Designing a minibinder against a HigA family antidote protein

The surface this binder covers is a largely helical patch of hydrophobic side chains, with a cluster of glutamates on one side and a few basic residues around the rim. It belongs to a HigA family addiction module antidote protein from Gammaproteobacteria.

Target sequence: MNITKRKPFSPGEILVEEFLEPLNLTHAQLADRIKIPHSLMNDIINNRHEINSDIAIRLGKVFGTSAEVWLNLQMKWNLWNDLYESKNSFEYESIKRFEFKPEKLVLSPSF

Starting minibinder, 68 residues: LKLRESFESEEEIRDFFREIGIVAGIPLDEVFKSKTFRRAVLSFGDKDPERAVFFANNFYRRFIEPLQ

Structure prediction before any mutation:
Amino acid sequence: MNITKRKPFSPGEILVEEFLEPLNLTHAQLADRIKIPHSLMNDIINNRHEINSDIAIRLGKVFGTSAEVWLNLQMKWNLWNDLYESKNSFEYESIKRFEFKPEKLVLSPSF
Amino acid sequence: LKLRESFESEEEIRDFFREIGIVAGIPLDEVFKSKTFRRAVLSFGDKDPERAVFFANNFYRRFIEPLQ
């Protein structure tokens, strides 16, 4: 996965600018169509609530996309924020990789 | 003209959007000023080709699929 330092498009931004606005849909209309509370829809749009698998499935159904598209948008947003805006970034850099030694790499050749 | 699975260059993205504009009757300056086009190009430049495909196919679905 390639994560740039440039802040990615937020899931809420994409939902509003690529779907709601071009289709002339309100937050309430979308919330009603996918059968979630209006307050939850507003929280998703404002990036206060994550797009989980349930929400991703609902969005995929209503917009004719895969659920995975929505999960990937959310995942890249979360990863960027954790890497570049989280107070834990210093701790992440201190985590050391396990050392793996190539022992018995030809242990089971299927010749 | 159909949904894309990949792009190998930014020029392929531009050509795809141009063809959508021609088929759908959208002025090309409006196509290339669209947020969707700019997001596709930016995503490709960020080495995120799957996201570039997502934006390009969203444009296709918006403007081409209603014609079919």

Every structure and effect described here is a model's prediction, and none has been checked in the lab.

The starting binder meets the target through helices 3 and 4 and the loop between them. Its Lys35, Thr36 and Arg39 face the cluster formed by target Glu13, Glu17 and Glu18, while its Phe54 and Phe55 together cover target Phe9, Ile14, Phe19, Val69 and Leu73. All substitutions are in the binder, and each candidate is built on the best design so far and compared with it.

1. D46H replaces a helix 3 aspartate that rests against target Thr4 and forms a salt bridge with target Arg6. Predicted affinity decreases, so Asp46 stays. The variant cannot be placed reliably on the target, but a plausible cause is that histidine offers the arginine no negative charge.

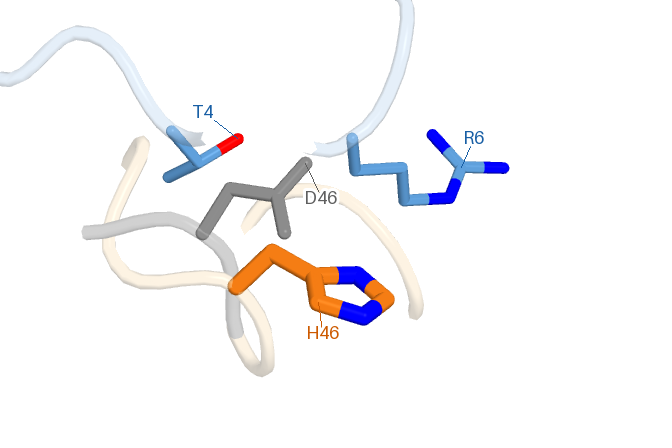
D46H near target Thr4 and Arg6, with the old side chain in gray, the new one in orange and target residues in blue. Here and below, any dashes link polar atoms that lie close in one sampled model; the description keeps to bonds found in a majority of the models.

2. D48N/E50I changes loop residue Asp48, which pairs with target Lys76, and helix 4 residue Glu50, which has no steady partner on the target. The pair is computed to be strongly unfavorable and is dropped. No dependable binding arrangement emerges. Losing two negative charges near the lysine may matter, though this candidate alone cannot divide the blame.

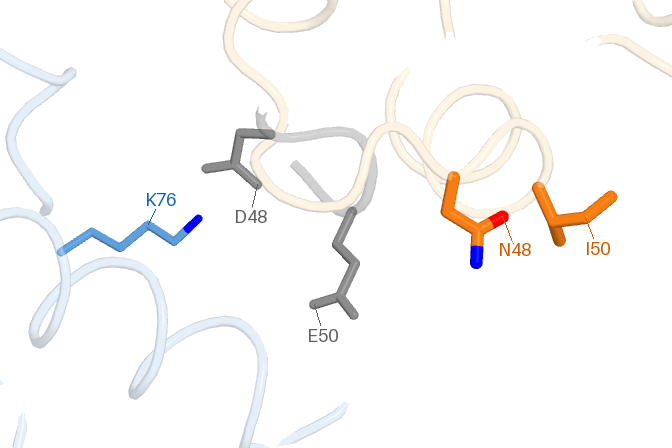
D48N/E50I overlaid on the earlier design's pose, with target Lys76.

3. L42K/R51K alters Leu42 in helix 3, which lies against target Arg6 and Phe9, and Arg51 in helix 4, which touches target Leu73 and Lys76. Predicted affinity falls sharply, and neither substitution is kept. The binder's placement becomes uncertain. Lys42 would trade a hydrophobic contact for a positive charge near an arginine, while Lys51 would preserve a like-charge pairing, but their effects are not separated.

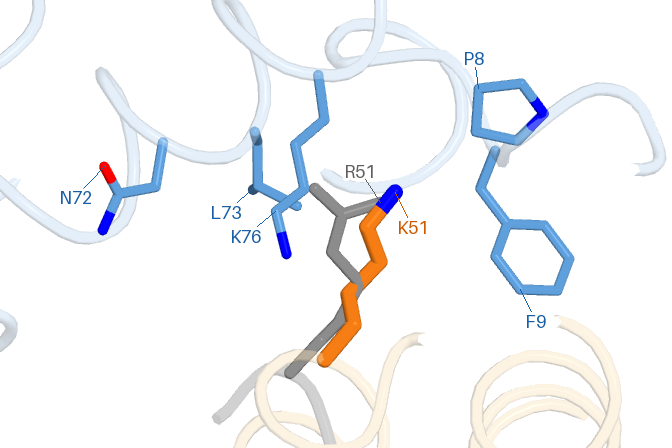
R51K among target Pro8, Phe9, Asn72, Leu73 and Lys76.

4. E50I alone replaces the helix 4 glutamate that makes no lasting target contact. It underperforms badly in silico and is set aside. There is no convincing model of the complex, and direct contacts do not explain the loss. In this version of the binder, the glutamate might contribute through longer-range electrostatics or helix stability.

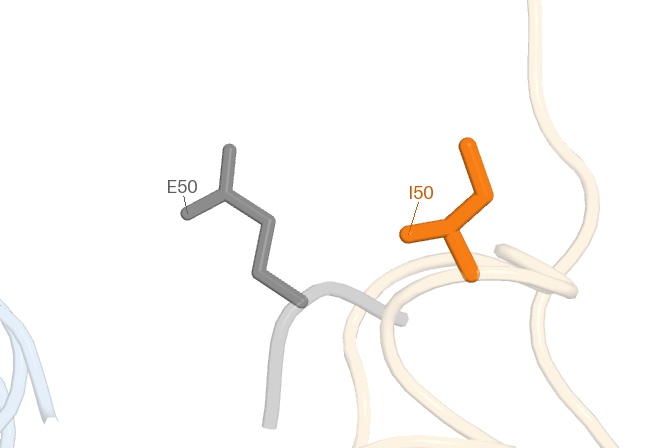
E50I overlaid on the earlier design's pose, with no target residue near enough to draw.

5. D48N alone swaps the aspartate paired with target Lys76 for a neutral side chain of similar shape. This is expected to hurt, and the starting design remains the best so far. The bound position is again unclear. The salt bridge may be valuable here because binder Arg51 holds a positive charge close to the same lysine.

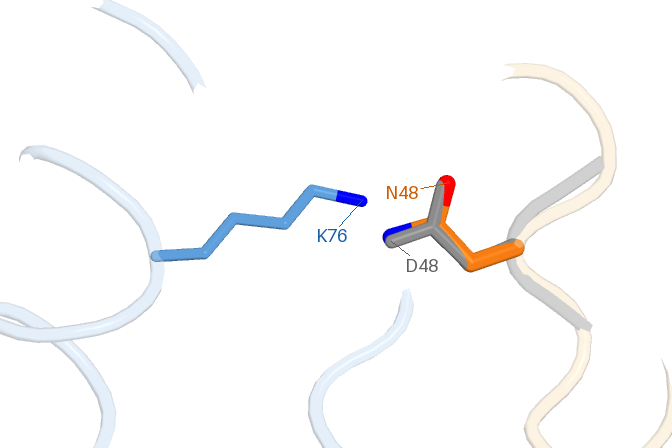
D48N overlaid on the earlier design's pose, beside target Lys76.

6. R51T shortens the helix 4 arginine that leans on target Leu73 and sits beside positively charged target Lys76. Predicted affinity increases, and Thr51 is carried forward. The threonine hydrogen bonds to that lysine, and binder Arg61 gains a hydrogen bond to the backbone of target Gly64. Replacing charge repulsion with a small polar partner is the likely benefit.

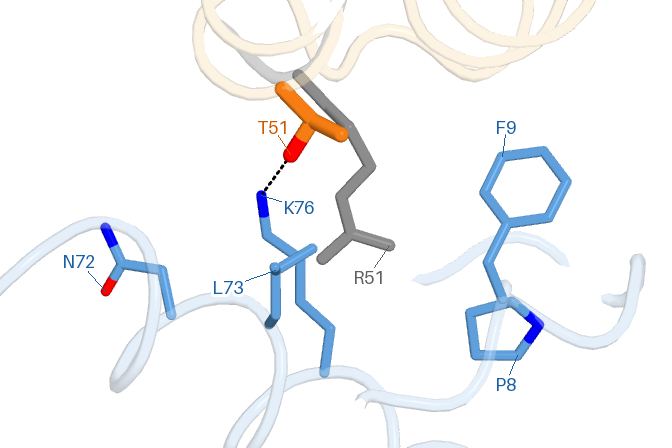
R51T with target Pro8, Phe9, Asn72, Leu73 and Lys76.

7. T36N changes a helix 3 threonine that both hydrogen bonds to target Glu18 and nestles against it. The change is computed to be unfavorable, so Thr36 remains. Asn36 keeps the hydrogen bond but loses the close packing, which suggests that threonine's branched shape matters along with its hydroxyl.

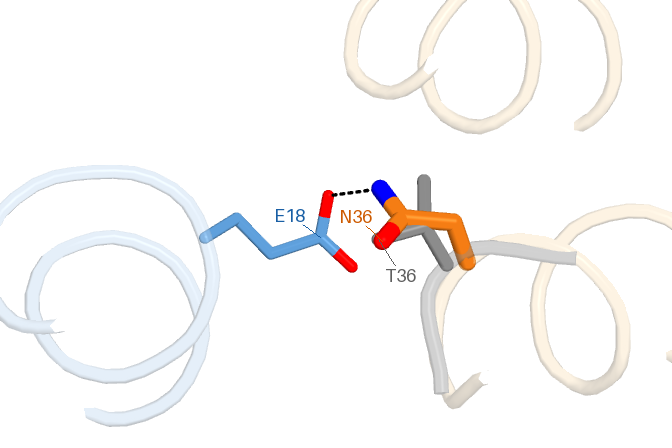
T36N beside target Glu18.

8. V23R/R39Y replaces Val23 in helix 1, which has no regular target contact, and Arg39 in helix 3, which lies across target Phe9 and Ile14 and forms salt bridges with target Glu13, Glu17 and Glu18. Predicted affinity falls, and both are discarded. Tyr39 retains much of the packing and hydrogen bonds to target Glu17, while Arg23 finds no partner. The lost salt bridges are the likeliest cause, although an effect of Arg23 cannot be excluded.

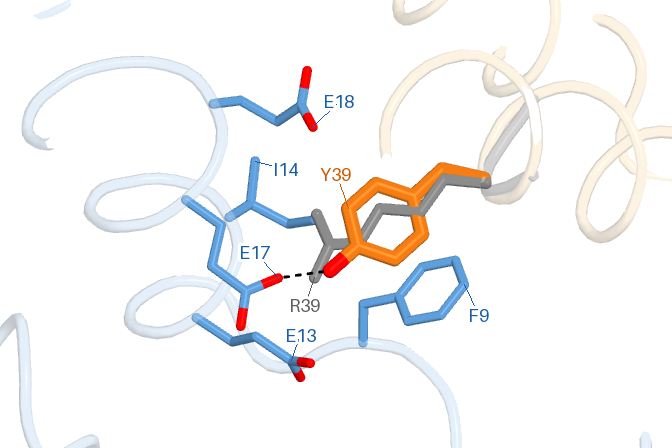
R39Y with target Phe9, Glu13, Ile14, Glu17 and Glu18.

9. L42W/F54S/N58F spans both interface helices. Leu42 touches target Phe9, Phe54 fits among target Ile14, Phe19, Thr65, Val69 and Leu73, and Asn58 meets target Phe19 and hydrogen bonds to the target's Glu18 backbone. The candidate underperforms in silico and is not kept. Trp42 spreads along target Arg6 through Phe9, but Ser54 reaches only target Val69. Phe58 packs without the hydrogen bond, and binder Arg62 loses its polar links to target Glu18. These losses probably outweigh whatever tryptophan adds.

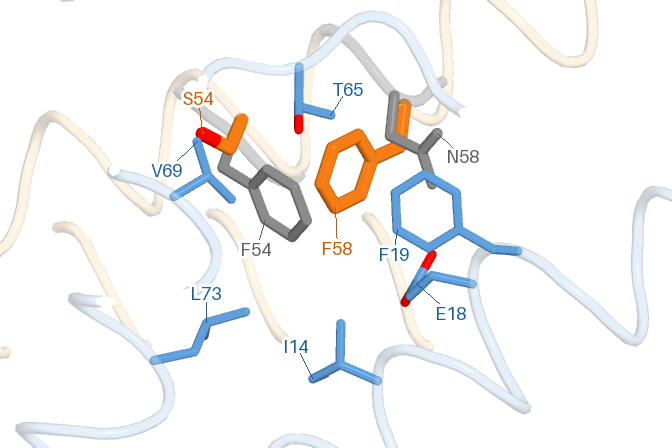
F54S/N58F with target Ile14, Glu18, Phe19, Thr65, Val69 and Leu73.

10. S6N/K47R changes two loop residues, neither in sustained contact with the target. Predicted affinity rises, and both join the best design so far. Asn6 still has no partner and Arg47 only grazes target Asn2, so the contacts do not account for the gain or show which substitution produces it.

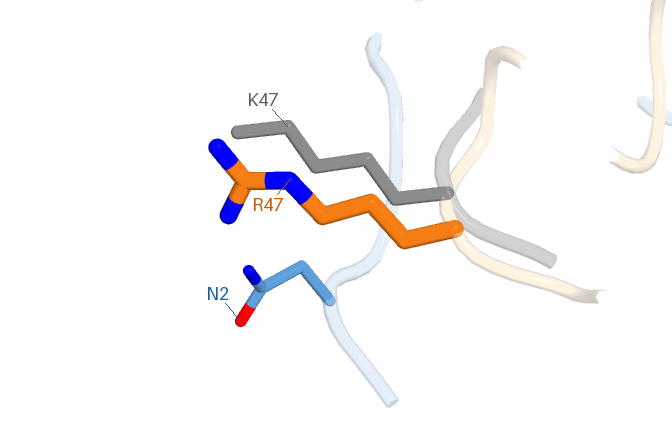
K47R near target Asn2.

11. T36S/V53L/N58S alters Thr36, which sits against target Glu18, and two helix 4 residues: Val53, with no steady contact, and Asn58, next to target Phe19. The combination is expected to hurt considerably and is rejected. Ser36 keeps only its hydrogen bond, Ser58 scarcely reaches target Glu18 and Phe19, and Leu53 stays off the interface. Binder Arg39 also loses touch with target Ile14. The smaller serines may leave this region too loosely filled.

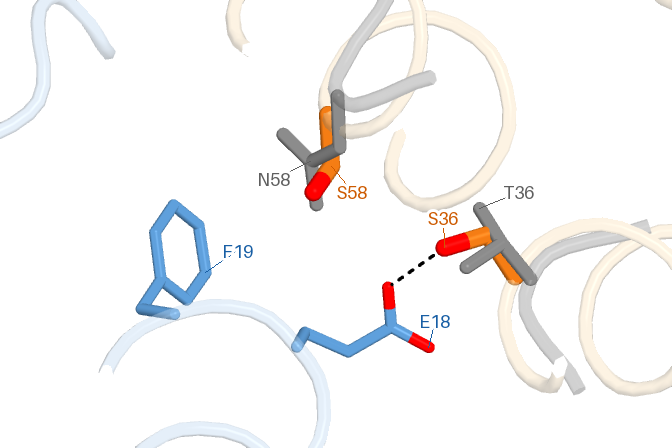
T36S/N58S beside target Glu18 and Phe19.

12. K35P replaces the helix 3 lysine that forms a salt bridge with target Glu17. Predicted affinity decreases, leaving Lys35 in place. Pro35 merely brushes target Glu18, and binder Arg62 loses its salt bridge and hydrogen bond to that residue. The missing charge is a likely cause, and proline may also disturb the helix.

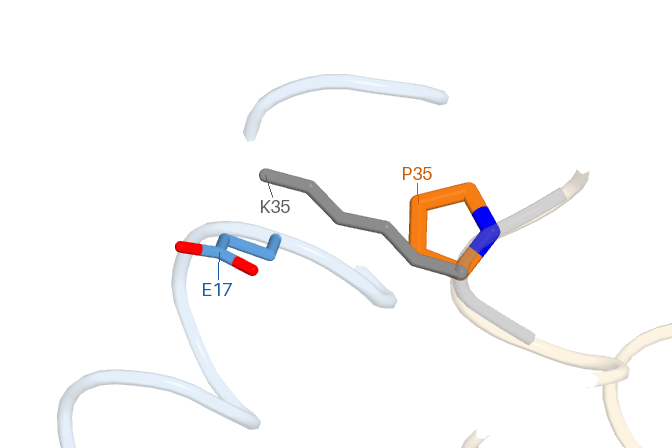
K35P near target Glu17.

13. F54Y/R61Y changes two helix 4 residues: Phe54, in the hydrophobic patch around target Phe19 and Val69, and Arg61, hydrogen bonded to the target's Gly64 backbone. The result is computed to be highly unfavorable, and neither is retained. With no trustworthy complex to inspect, possible reasons include burying a hydroxyl at position 54 and losing the arginine's hydrogen bond.

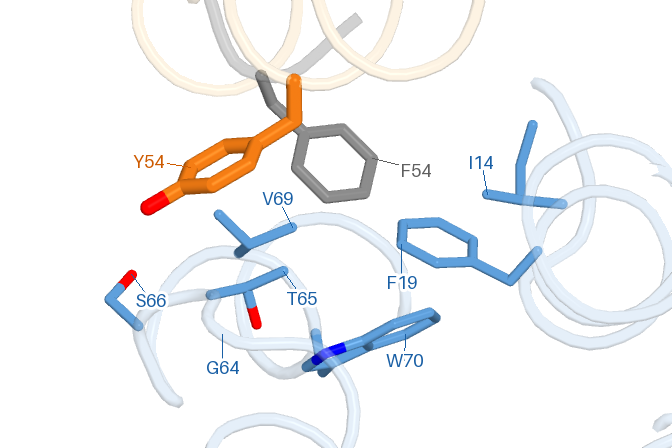
F54Y among target Ile14, Phe19, Gly64, Thr65, Ser66, Val69 and Trp70.

14. E50S/F55N/R61Y also lies in helix 4. Glu50 just reaches target Asn72, Phe55 covers target Phe9, Ile14 and Glu18, and Arg61 bonds to the target's Gly64 backbone. Predicted affinity falls steeply, so the best design so far is unchanged. The binder finds no clear position on the target. Putting a small polar residue in place of the Phe55 ring could be costly, but the other two substitutions are also suspects.

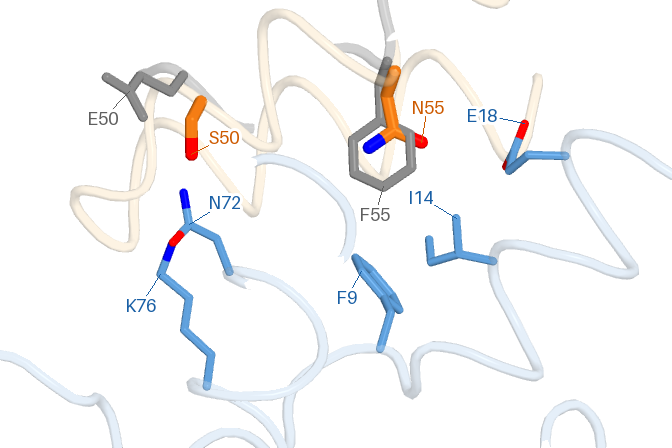
E50S/F55N with target Phe9, Ile14, Glu18, Asn72 and Lys76.

15. F54M puts methionine in place of the ring that contacts target Ile14, Phe19, Thr65, Val69 and Leu73. It outperforms the best design so far in silico and is adopted. Met54 keeps only target Phe19, Thr65 and Val69. Elsewhere, binder Glu50 gains a hydrogen bond to target Ser66 and contact with target Val69, while binder Thr51 and Arg62 lose hydrogen bonds. A flexible but still hydrophobic side chain may let helix 4 settle differently, though the mixed contact changes leave the reason open.

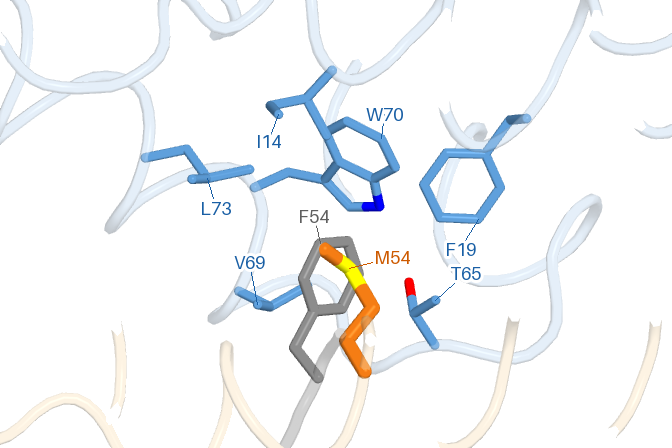
F54M among target Ile14, Phe19, Thr65, Val69, Trp70 and Leu73.

16. D48N/P49Y/E50I rewrites the junction between the loop and helix 4. Asp48 pairs with target Lys76, Pro49 has no steady contact, and Glu50 now engages target Ser66 and Val69. Predicted affinity increases, and all three are carried forward. Asn48 hydrogen bonds to target Asn72, Ile50 rests on target Val69, and Tyr49 has no consistent partner. Binder Thr51 shifts from target Val69 to Leu73, and binder Arg61 again bonds to the target's Gly64 backbone. D48N and E50I were unfavorable earlier, both singly and together, so context evidently matters. Replacing the proline may free the backbone, or Thr51 and Met54 may have changed what suits this region; no candidate distinguishes these explanations.

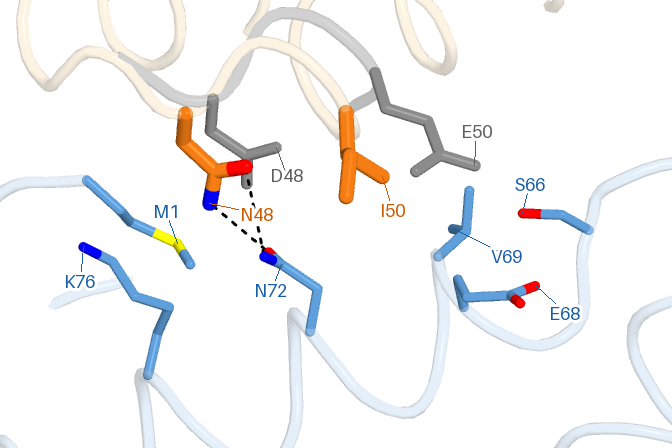
D48N/E50I with target Met1, Ser66, Glu68, Val69, Asn72 and Lys76.

17. D46A/I50Y/F55A changes Asp46, which pairs with target Arg6 and shares a backbone hydrogen bond with target Asn2; Ile50, on target Val69; and Phe55, on target Phe9, Ile14 and Glu18. It underperforms by a wide margin in silico and is dropped. The modelled complex is too uncertain to assign new contacts. Removing both a salt bridge and an aromatic contact could explain the loss, and the bulk of Tyr50 may add to it.

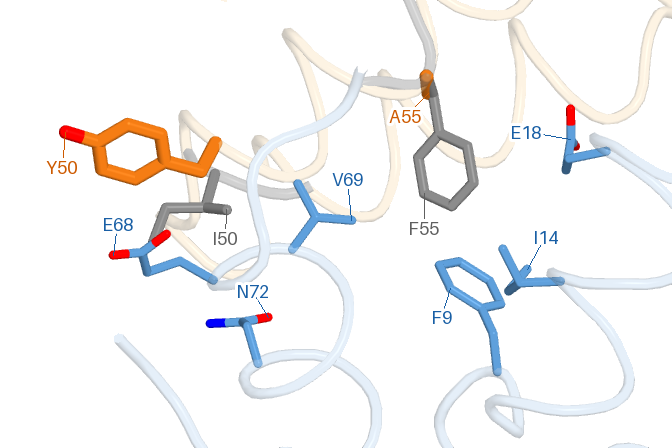
I50Y/F55A overlaid on the earlier design's pose, with target Phe9, Ile14, Glu18, Glu68, Val69 and Asn72.

18. R39E/L42A/D46E runs along helix 3, where Arg39 engages the target's glutamate cluster, Leu42 touches target Phe9 and Asp46 pairs with target Arg6. Predicted affinity decreases greatly, and none is kept. No reliable binding mode remains. Glu39 would probably repel the cluster and Ala42 would offer less hydrophobic surface, while the effect of lengthening the acid at position 46 is unknown.

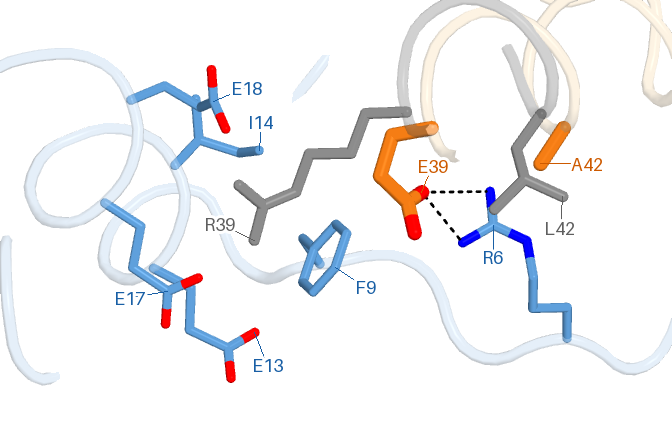
R39E/L42A with target Arg6, Phe9, Glu13, Ile14, Glu17 and Glu18.

The best design overall is candidate 16, which carries S6N/K47R/D48N/P49Y/E50I/R51T/F54M and is predicted to bind far better than the starting design.

Final sequence: LKLRENFESEEEIRDFFREIGIVAGIPLDEVFKSKTFRRAVLSFGDRNYITAVMFANNFYRRFIEPLQ

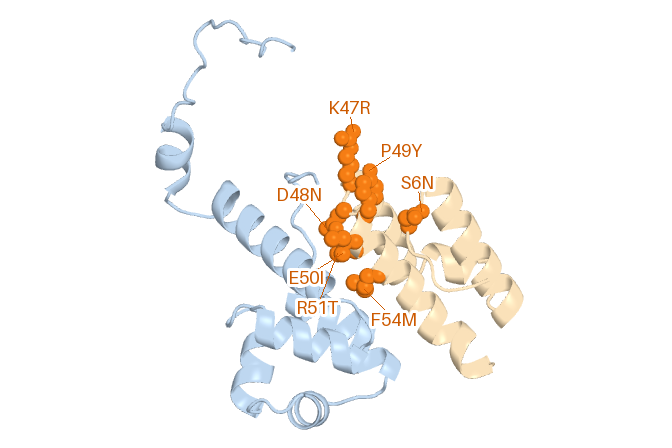
The final complex, with the target in pale blue, the binder in pale orange and side chains that differ from the start as orange spheres.

On helix 3, the predictions favor complementary charges: Lys35 and Arg39 facing the target's glutamates, and Asp46 facing target Arg6. They also favor Thr36 fitted against target Glu18, and the best design keeps a hydrophobic Leu42 on target Phe9. On helix 4, they favor hydrophobic cover, with Phe55 over target Phe9 and Ile14 and a flexible Met54 over target Phe19 and Val69, alongside hydrogen bonds from Asn58 and Arg61 to the target backbone. The evidence for binder positions 39, 42, 55, 58 and 61 comes only from combined substitutions, so it is less direct.

Near target Lys76, a small neutral threonine is preferred to arginine at binder position 51, while binder Asn48 and Ile50 are favored only together with Tyr49 in the later design. The predictions argue against placing like charges face to face, removing the helix 3 salt bridges, or putting small or polar side chains at binder positions 54 and 55.